# Nanobody substitutions against a Mycobacterium SMP-30/Gluconolactonase/LRE-like region domain-containing protein

Target sequence: MNFPNCMALDRNEDYLYVVRTVAADVVRFPIRGETLCPQERFGPPLGGRRPDEFGSESGRFLADPQVGRRWGMADGCAFDADGNLWVTIVLANRIVAIRPDGRATVVLEDPDGAVLSGPTSIAWGGQDMRDIYVGSILTPYVLKGRSSVPGLPMVHQR

Starting nanobody (numbered sequentially, as is the target): QVQLVESVGGLVQPGDSLRLSCAASGPTDSIKSVAWFRQVPGKEREFVSHIINGILIFYADSVEGRFTISRDSAKRTVYLQMNTLAPEDTAAYYCAATNNAYVSQYRASQFDSWGQGTLVTVSS

Predicted structure:
């Protein structure tokens, strides 16, 4: 079972996006009315190992940081206003942005984890939606930065 | 080789604003991060702000809310808008660039290219 750790809607609410932590990927469900259609892959694998390779060696990611960094584990997510889905990669100390066409780029990383360590959540905020907050299960602190691209405002009244 | 040129600084009064620019030339497509540092004589260069991948922006606590970094990619130029200047902001200001997107790199040693620096003096 892959644990979903983030769900997000795109701007037009055409899809529900789900980050799958153990699979280290993203899937999306087309939305028709009140119905979710069968899932499809969105973007590339975000981790270095697939779930079918998960075993005692992969389960040692906390005991060997280099194994964990290669595996990655996806967790938090949020859309920016340009339609890119930002995803935190916990054990790789990385944030990746996946474009609407599915291509991914590394937006931010910190291999040694001095500042960005174990990122588990990401959220946009501020009056202009240009504050970015990154939470971590490994530290008591929230990383705060600014972004030249605003986040996608939440729309819960349609 | 990437070359960085800062605008001329200046002498200003407390409370004034000043805008610095950092123009990049050469193989600028390799630049992932641009930062501003400042240095008071006898001290190490101090991180001020950086912009990573043209998107993510971080500030030192001492300048947050007063300084703004921005980029004009068409002009290959990064700006530092400095508002509400105080005597404590008096320093030589340097722009720097690197080809990595590492957020933990608040240290001068982690930047590959440097401008010559420009003096900003805020009268006391």
């Amino acid at each position: 079972m892959n644990f979903p750790n983030c769900m997000a809607l795109d701007r037009n609410e055409d899809y529900l996006y789900v980050v799958r932590t153990v699979a280290a990927d993203v899937v999306r469900f087309p939305i028709r009315g009140e119905t979710l259609c069968p899932q499809e892959r969105f973007g590339p694998p975000l981790g270095g190992r697939r779930p079918d390779e998960f075993g005692s060696e992969s389960g040692r990611f906390l005991a060997d940081p280099q194994v964990g960094r290669r595996w990655g584990m996806a967790d938090g997510c949020a859309f920016d206003a340009d339609g890119n889905l930002w995803v935190t990669i916990v054990l790789a100390n990385r944030i990746v942005a996946i474009r609407p066409d599915g291509r991914a780029t590394v937006v931010l990383e910190d291999p040694d984890g001095a500042v960005l360590s174990g990122p588990t959540s990401i959220a946009w905020g501020g009056q202009d939606m240009r504050d970015i907050y990154v939470g971590s299960i490994l530290t008591p602190y929230v990383l705060k930065g600014r972004s030249s691209v605003p986040g996608l405002p939440m729309v819960h009244q349609r | 080789q990437v070359q960085l040129v800062e605008s001329v600084g200046g002498l200003v009064q407390p409370g004034d604003s000043l805008r610095l620019s950092c123009a990049a030339s050469g193989p600028t497509d390799s630049i992932k991060s641009v930062a501003w540092f400042r240095q008071v004589p006898g001290k190490e260069r101090e991180f001020v702000s950086h912009i990573i991948n043209g998107i993510l922006i971080f500030y030192a606590d001492s300048v947050e809310g007063r300084f703004t970094i921005s980029r004009d990619s068409a002009k290959r130029t990064v700006y530092l808008q400095m508002n509400t200047l105080a005597p404590e902001d008096t320093a030589a200001y340097y722009c720097a660039a690197t080809n990595n997107a590492y957020v933990s790199q608040y240290r001068a040693s982690q930047f590959d290219s440097w401008g010559q620096g420009t003096l900003v003096t805020v009268s006391s």

No experiment stands behind these structures or binding outcomes; all are computed predictions.

## Ile55 to Leu and Phe58 to Tyr

This mutant was built from the starting nanobody, the initial parent sequence, and was predicted to be a much weaker binder. In the parent, CDR2 residue Ile55 had rested on the target's Trp86, while Phe58 lay against its Leu108, Leu143, Lys144 and Gly145. The mutant could not be placed reliably, leaving it unclear whether the altered branching or the added hydroxyl mattered more.

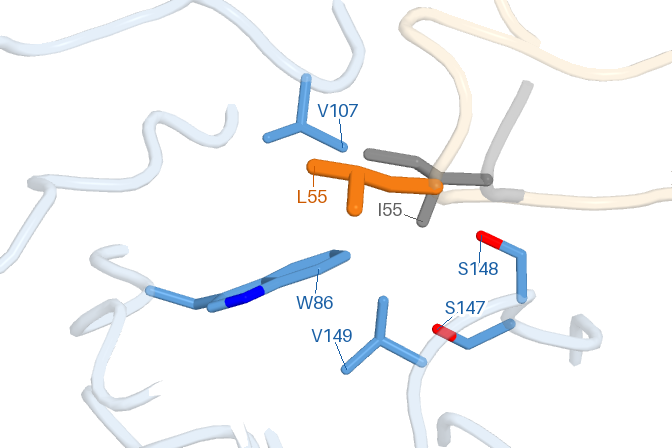
Ile55 to Leu near the target's Trp86 and Ser148, with the old side chain gray, the new one orange and target residues blue. The close-ups each come from a single predicted structure, whose polar contacts are dashed; a bond that most other predictions lack is treated as absent in the text.

## Gly54 to Asn and Phe58 to Asp

The modelled grip on the target was far looser than before, with no dependable binding geometry. The binder's Gly54 had made a backbone hydrogen bond to the target's Ser148, and Asn may have restricted that backbone. Asp58 also substituted a short, charged group for a ring that had covered the target's leucines.

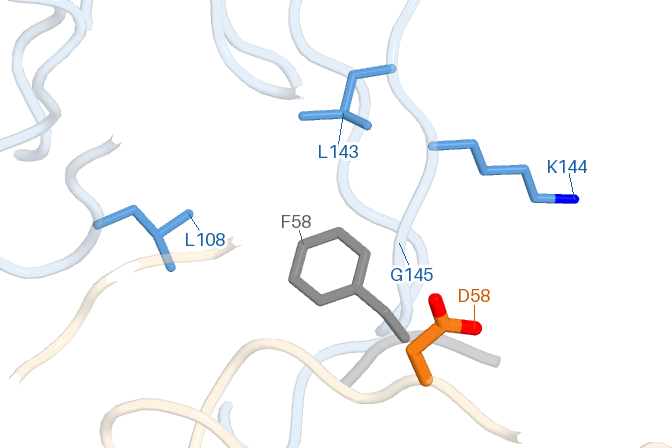
Phe58 to Asp near the target's Leu108, Leu143, Lys144 and Gly145.

## Ile57 to Met and Ala101 to Ser

Predicted affinity after these substitutions was greatly improved, and the mutant became the parent sequence. Met57 kept Ile's backbone hydrogen bond and packing with the target's Arg146, and also reached its Ser147 and Ser148. The binder's Leu56 now touched Ser147 too. In CDR3, Ser101 simply preserved the backbone bond to the target's Glu109. Methionine's longer, flexible chain was therefore the likelier contributor, although it was not tested alone.

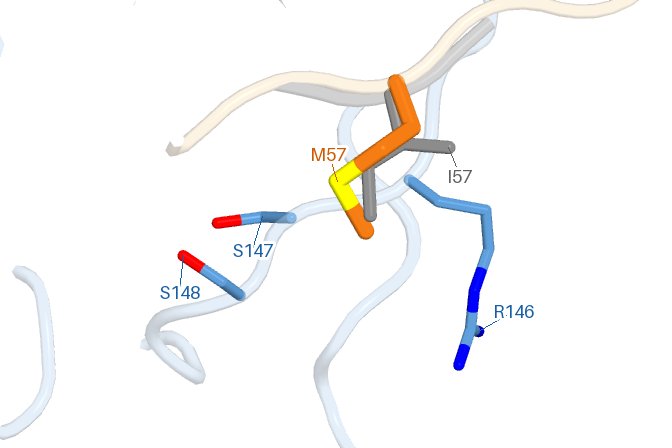
Ile57 to Met beside the target's Arg146, Ser147 and Ser148.

## Leu56 to Glu and Ser101 to Trp

These changes left the computed hold on the target much looser, and no convincing complex emerged. The binder's Leu56 had nestled among the target's Trp86, Leu108, Ile132 and Ser147, a mostly nonpolar site where burying a carboxylate would be costly. Bulky Trp101 may also have disturbed the backbone pairing with the target's Glu109.

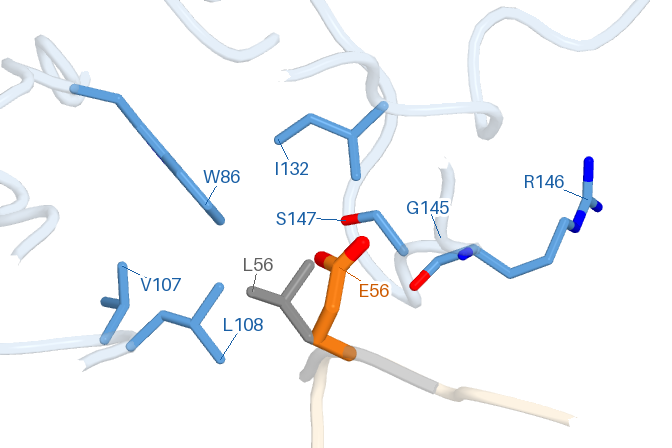
Leu56 to Glu, overlaid on the earlier design's pose, near the target's Trp86, Leu108 and Ile132.

## Met57 to Ile and Val103 to Phe

The outcome was a large predicted loss of binding. Restoring Ile57 gave up the packing on the target's Ser147 and Ser148. In CDR3, Phe103 kept Val's contacts with the target's Leu108, Glu109 and Val115, but traded Asp110 for Leu143. The binder's Ile52 left Leu108 and its Ser104 lost a hydrogen bond to Asp110, suggesting that the ring displaced its neighbors. A new salt bridge from binder Arg107 to target Asp112 did not compensate.

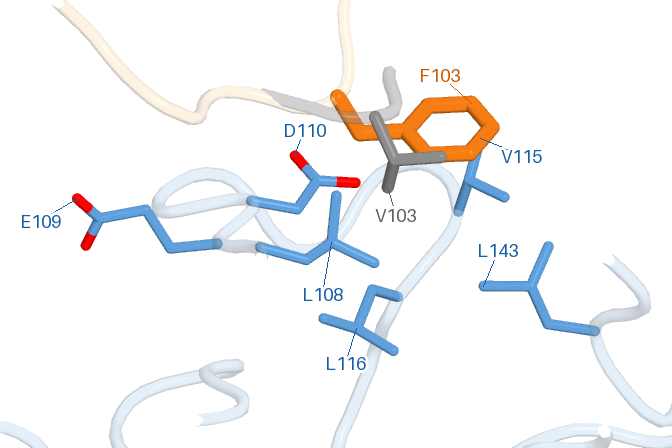
Val103 to Phe among the target's Leu108, Asp110, Val115 and Leu143.

## Ser101 to Pro and Ser104 to Thr

Built from the parent sequence, this mutant was modelled as the weaker binder. Pro101 retained the backbone bond to the target's Glu109. Thr104 still touched the target's Asp110 but lost serine's hydrogen bond to it and the packing on Val115, perhaps because the extra methyl reoriented the hydroxyl. The binder's Gln105 picked up the target's Ala114 and Val115 without offsetting the loss.

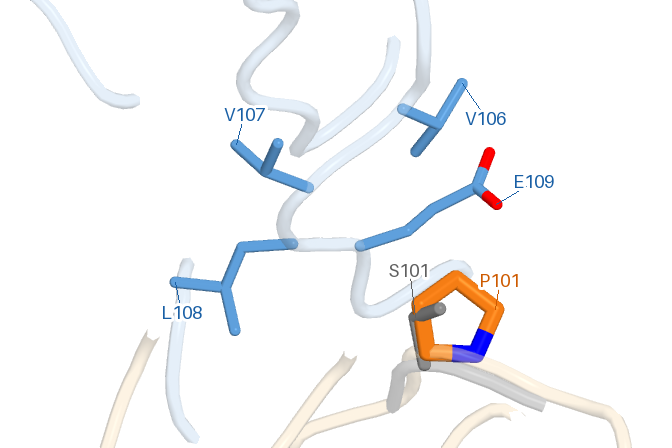
Ser101 to Pro alongside the target's Val106 through Glu109.

## Ile52 to Asp and Ile55 to Trp

This mutant's predicted grip was much looser than the parent's. In CDR2, Ile52 had packed against the target's Leu108, whereas Asp52 only grazed Val107. Trp55 spread beyond the target's Trp86 to Asn84, Ala97 and Val107, but the binder's Asn53 lost its hydrogen bond to the Val107 backbone. The broader contact apparently could not make up for these losses.

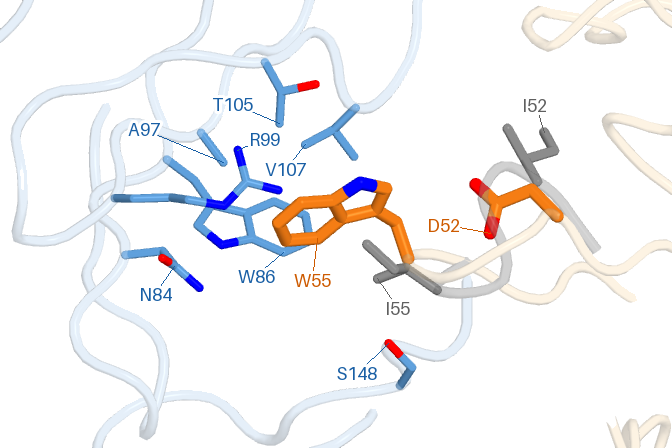
Ile55 to Trp and Ile52 to Asp near the target's Asn84, Trp86, Ala97 and Val107.

## Asn53 to Ser and Tyr102 to Phe

Computed affinity was essentially unchanged, and the parent sequence was retained. Asn53 had hydrogen-bonded to the backbone of the target's Val106 and Val107; the shorter Ser kept only the Val107 bond and packed there. The binder's Gly54 also lost its bond to the target's Ser148. Phe102 covered the target's Glu109 and Pro111 as Tyr had, suggesting that the hydroxyl was dispensable.

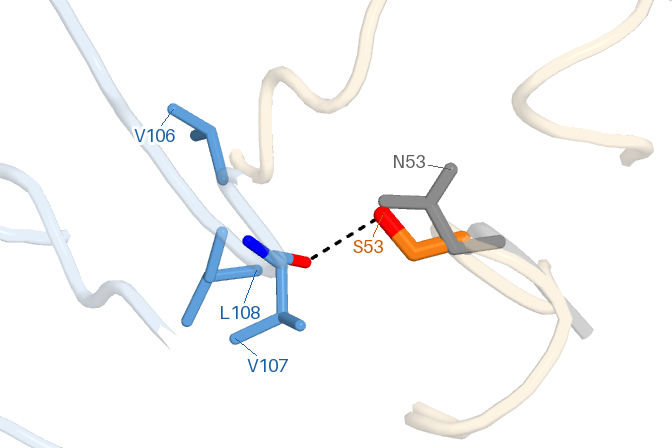
Asn53 to Ser beside the target's Val106, Val107 and Leu108.

## Met57 to Ile and Ser101 to Pro

The modelled hold became far looser, with no trustworthy pose. The parent's Met57 and Ser101 had paired with the target's backbone at Arg146 and Glu109, respectively. Pro101 had been less damaging in the mutant that kept Met57, which again hinted that methionine's reach helped.

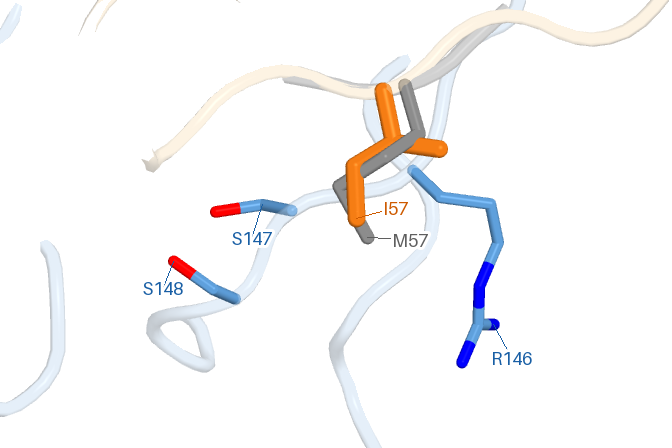
Met57 to Ile near the target's Arg146, Ser147 and Ser148.

## Thr98 to Gly and Ser109 to Glu

The prediction was no real change in binding, and neither substitution was carried forward. These CDR3 positions made no persistent target contact before or after, which probably explains their tolerance.

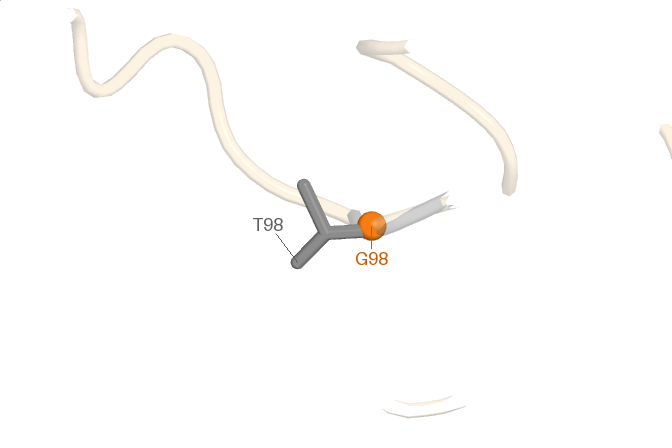
Thr98 to Gly, with no target residue near enough to be drawn.

## Leu56 to Val and Tyr102 to Ala

Compared with the parent sequence, this mutant was expected to bind more weakly. Val56 still met the target's Trp86, Leu108 and Ile132 but no longer reached Ser147. Ala102 only brushed the target's Glu109 and Pro111, which the ring had covered. The binder's Ser101 exchanged its backbone pairing with Glu109 for another hydrogen bond, and its Ser104 left Val115. Both smaller side chains plausibly left surface unfilled.

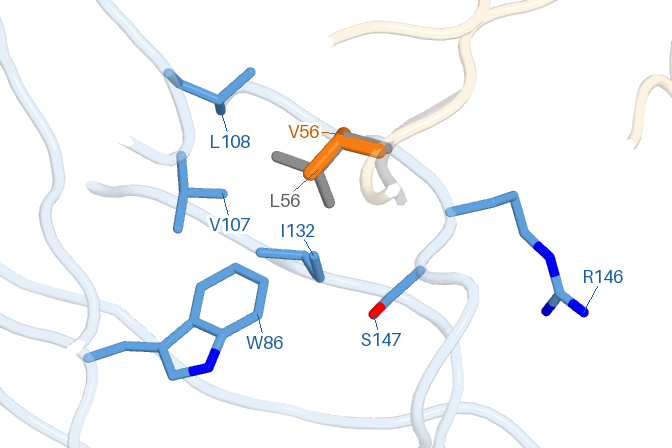
Leu56 to Val among the target's Trp86, Leu108, Ile132 and Ser147.

## Leu56 to Asn and Val103 to Trp

The predicted grip was far looser, and the binder's position was uncertain. Both original side chains had packed on the target's Leu108. Asn56 would bring a polar amide to this hydrophobic patch, while Trp103 may have been too large for valine's place, as suspected for Phe.

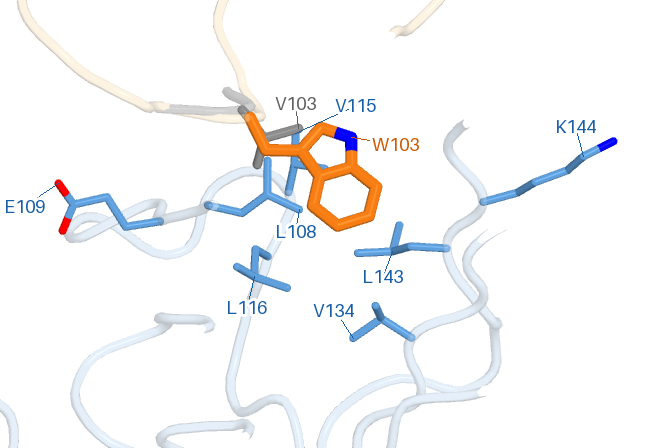
Val103 to Trp near the target's Leu108, Val115 and Leu143.

## Lys32 to Arg and Gln105 to Ser

Modelled affinity improved, and this mutant became the parent sequence. Neither position 32 in CDR1 nor position 105 in CDR3 touched the target consistently, before or after, so the contacts did not explain the gain.

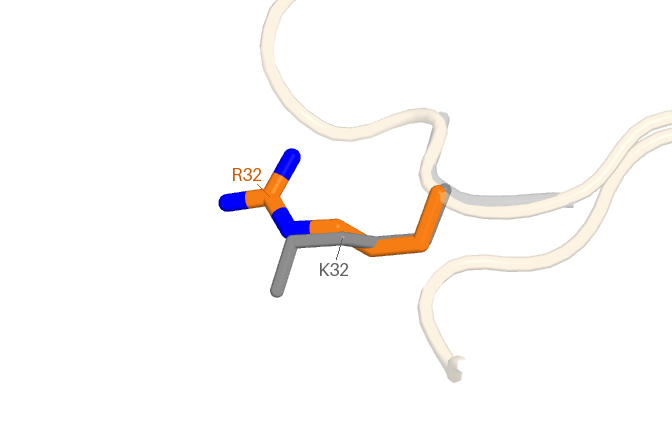
Lys32 to Arg, with no target residue within drawing range.

## Ile55 to Leu and Ser104 to Asp

The computed hold on the target loosened. Leu55 kept the target's Trp86 and the Ser148 backbone bond while adding Val107 and Val149. Asp104 replaced serine's hydrogen bond to the target's Asp110 with a negative charge close to both Asp110 and Asp112, making repulsion the likelier cause. Since Leu55 could be accommodated here, Tyr58 became the stronger suspect in the first mutant.

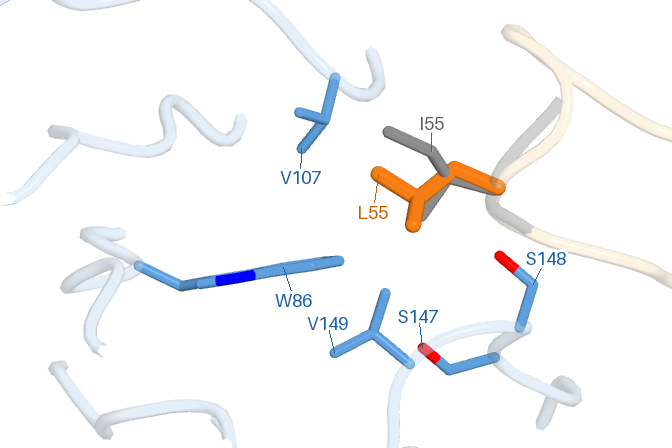
Ile55 to Leu near the target's Trp86, Val107 and Val149.

## Tyr102 to Phe and Ser104 to Trp

The result was a large computed loss of binding. Trp104 maintained a hydrogen bond to the target's Asp110 and packed on Asp110, Ala114 and Val115. However, Phe102 lost the target's Pro111, and the binder's Ile52 lost Leu108. Because Phe102 had been tolerated earlier, the bulky indole probably shifted the fit.

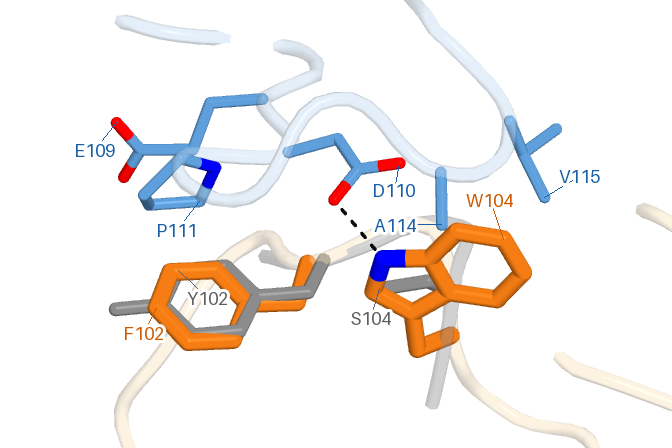
Ser104 to Trp and Tyr102 to Phe near the target's Glu109, Asp110, Pro111 and Val115.

## Ser101 to Arg and Ser104 to Ala

This mutant was predicted to be a much weaker binder than its parent. Arg101 lost the backbone bond to the target's Glu109 and made only glancing contact, despite their opposite charges. Ala104 had no hydroxyl to offer the target's Asp110, and the binder's Val103 withdrew from Asp110 and Val115. CDR3 appeared to have loosened as a whole, outweighing a salt bridge gained between binder Glu64 and target Lys144.

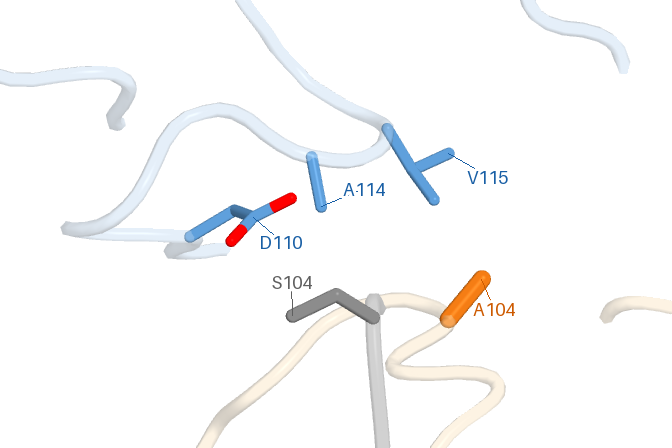
Ser104 to Ala beside the target's Asp110, Ala114 and Val115.

## Leu56 to Lys and Ser104 to Arg

The modelled grip was far looser than before, and no reliable arrangement was found. Lys56 would place a charge in leucine's site by the target's Trp86, Leu108 and Ile132. Arg104 might have complemented the target's Asp110, but is much larger than the serine that had fitted there.

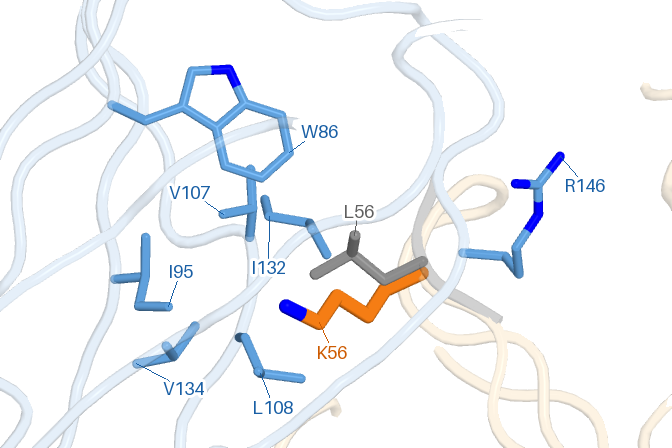
Leu56 to Lys, overlaid on the earlier design's pose, near the target's Trp86, Leu108 and Ile132.

## The final design and what the target favors

The best design carried Lys32 to Arg, Ile57 to Met, Ala101 to Ser and Gln105 to Ser. It was predicted to bind far better than the starting nanobody, with moderate confidence in the interface.

Final sequence: QVQLVESVGGLVQPGDSLRLSCAASGPTDSIRSVAWFRQVPGKEREFVSHIINGILMFYADSVEGRFTISRDSAKRTVYLQMNTLAPEDTAAYYCAATNNSYVSSYRASQFDSWGQGTLVTVSS

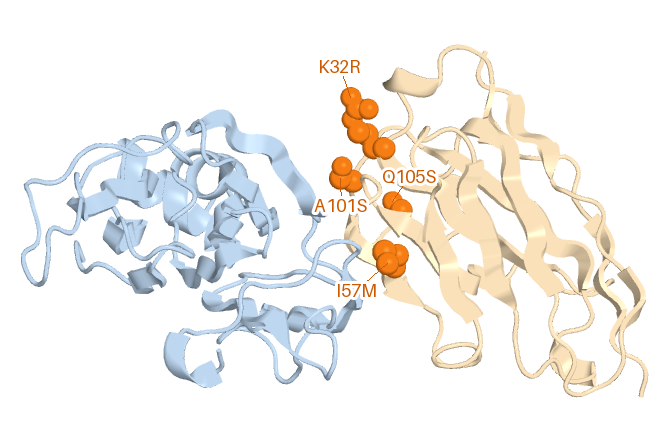
The final complex, with the target pale blue, the binder pale orange and the side chains that differ from the start as orange spheres.

The predictions favored backbone pairing on either side of a hydrophobic patch: binder residues 55 and 57 with the target's Ser148 and Arg146, and residues 101 and 103 with its Glu109. Around the target's Trp86, Leu108, Ile132 and Leu143, they favored the binder's nonpolar Ile52, Ile55, Leu56, Phe58 and Val103. The binder also appeared to benefit from a flexible Met57, a small residue at 101, an aromatic ring at 102 and the small hydroxyl side chain of Ser104 facing the target's Asp110. Either Asn or Ser served at 53.

Because substitutions came in pairs, these preferences remain inferences. The predictions argued against charged or polar replacements at binder positions 52, 56 and 58, bulky ones at 101, 103 and 104, and negative charge beside the target's Asp110 and Asp112.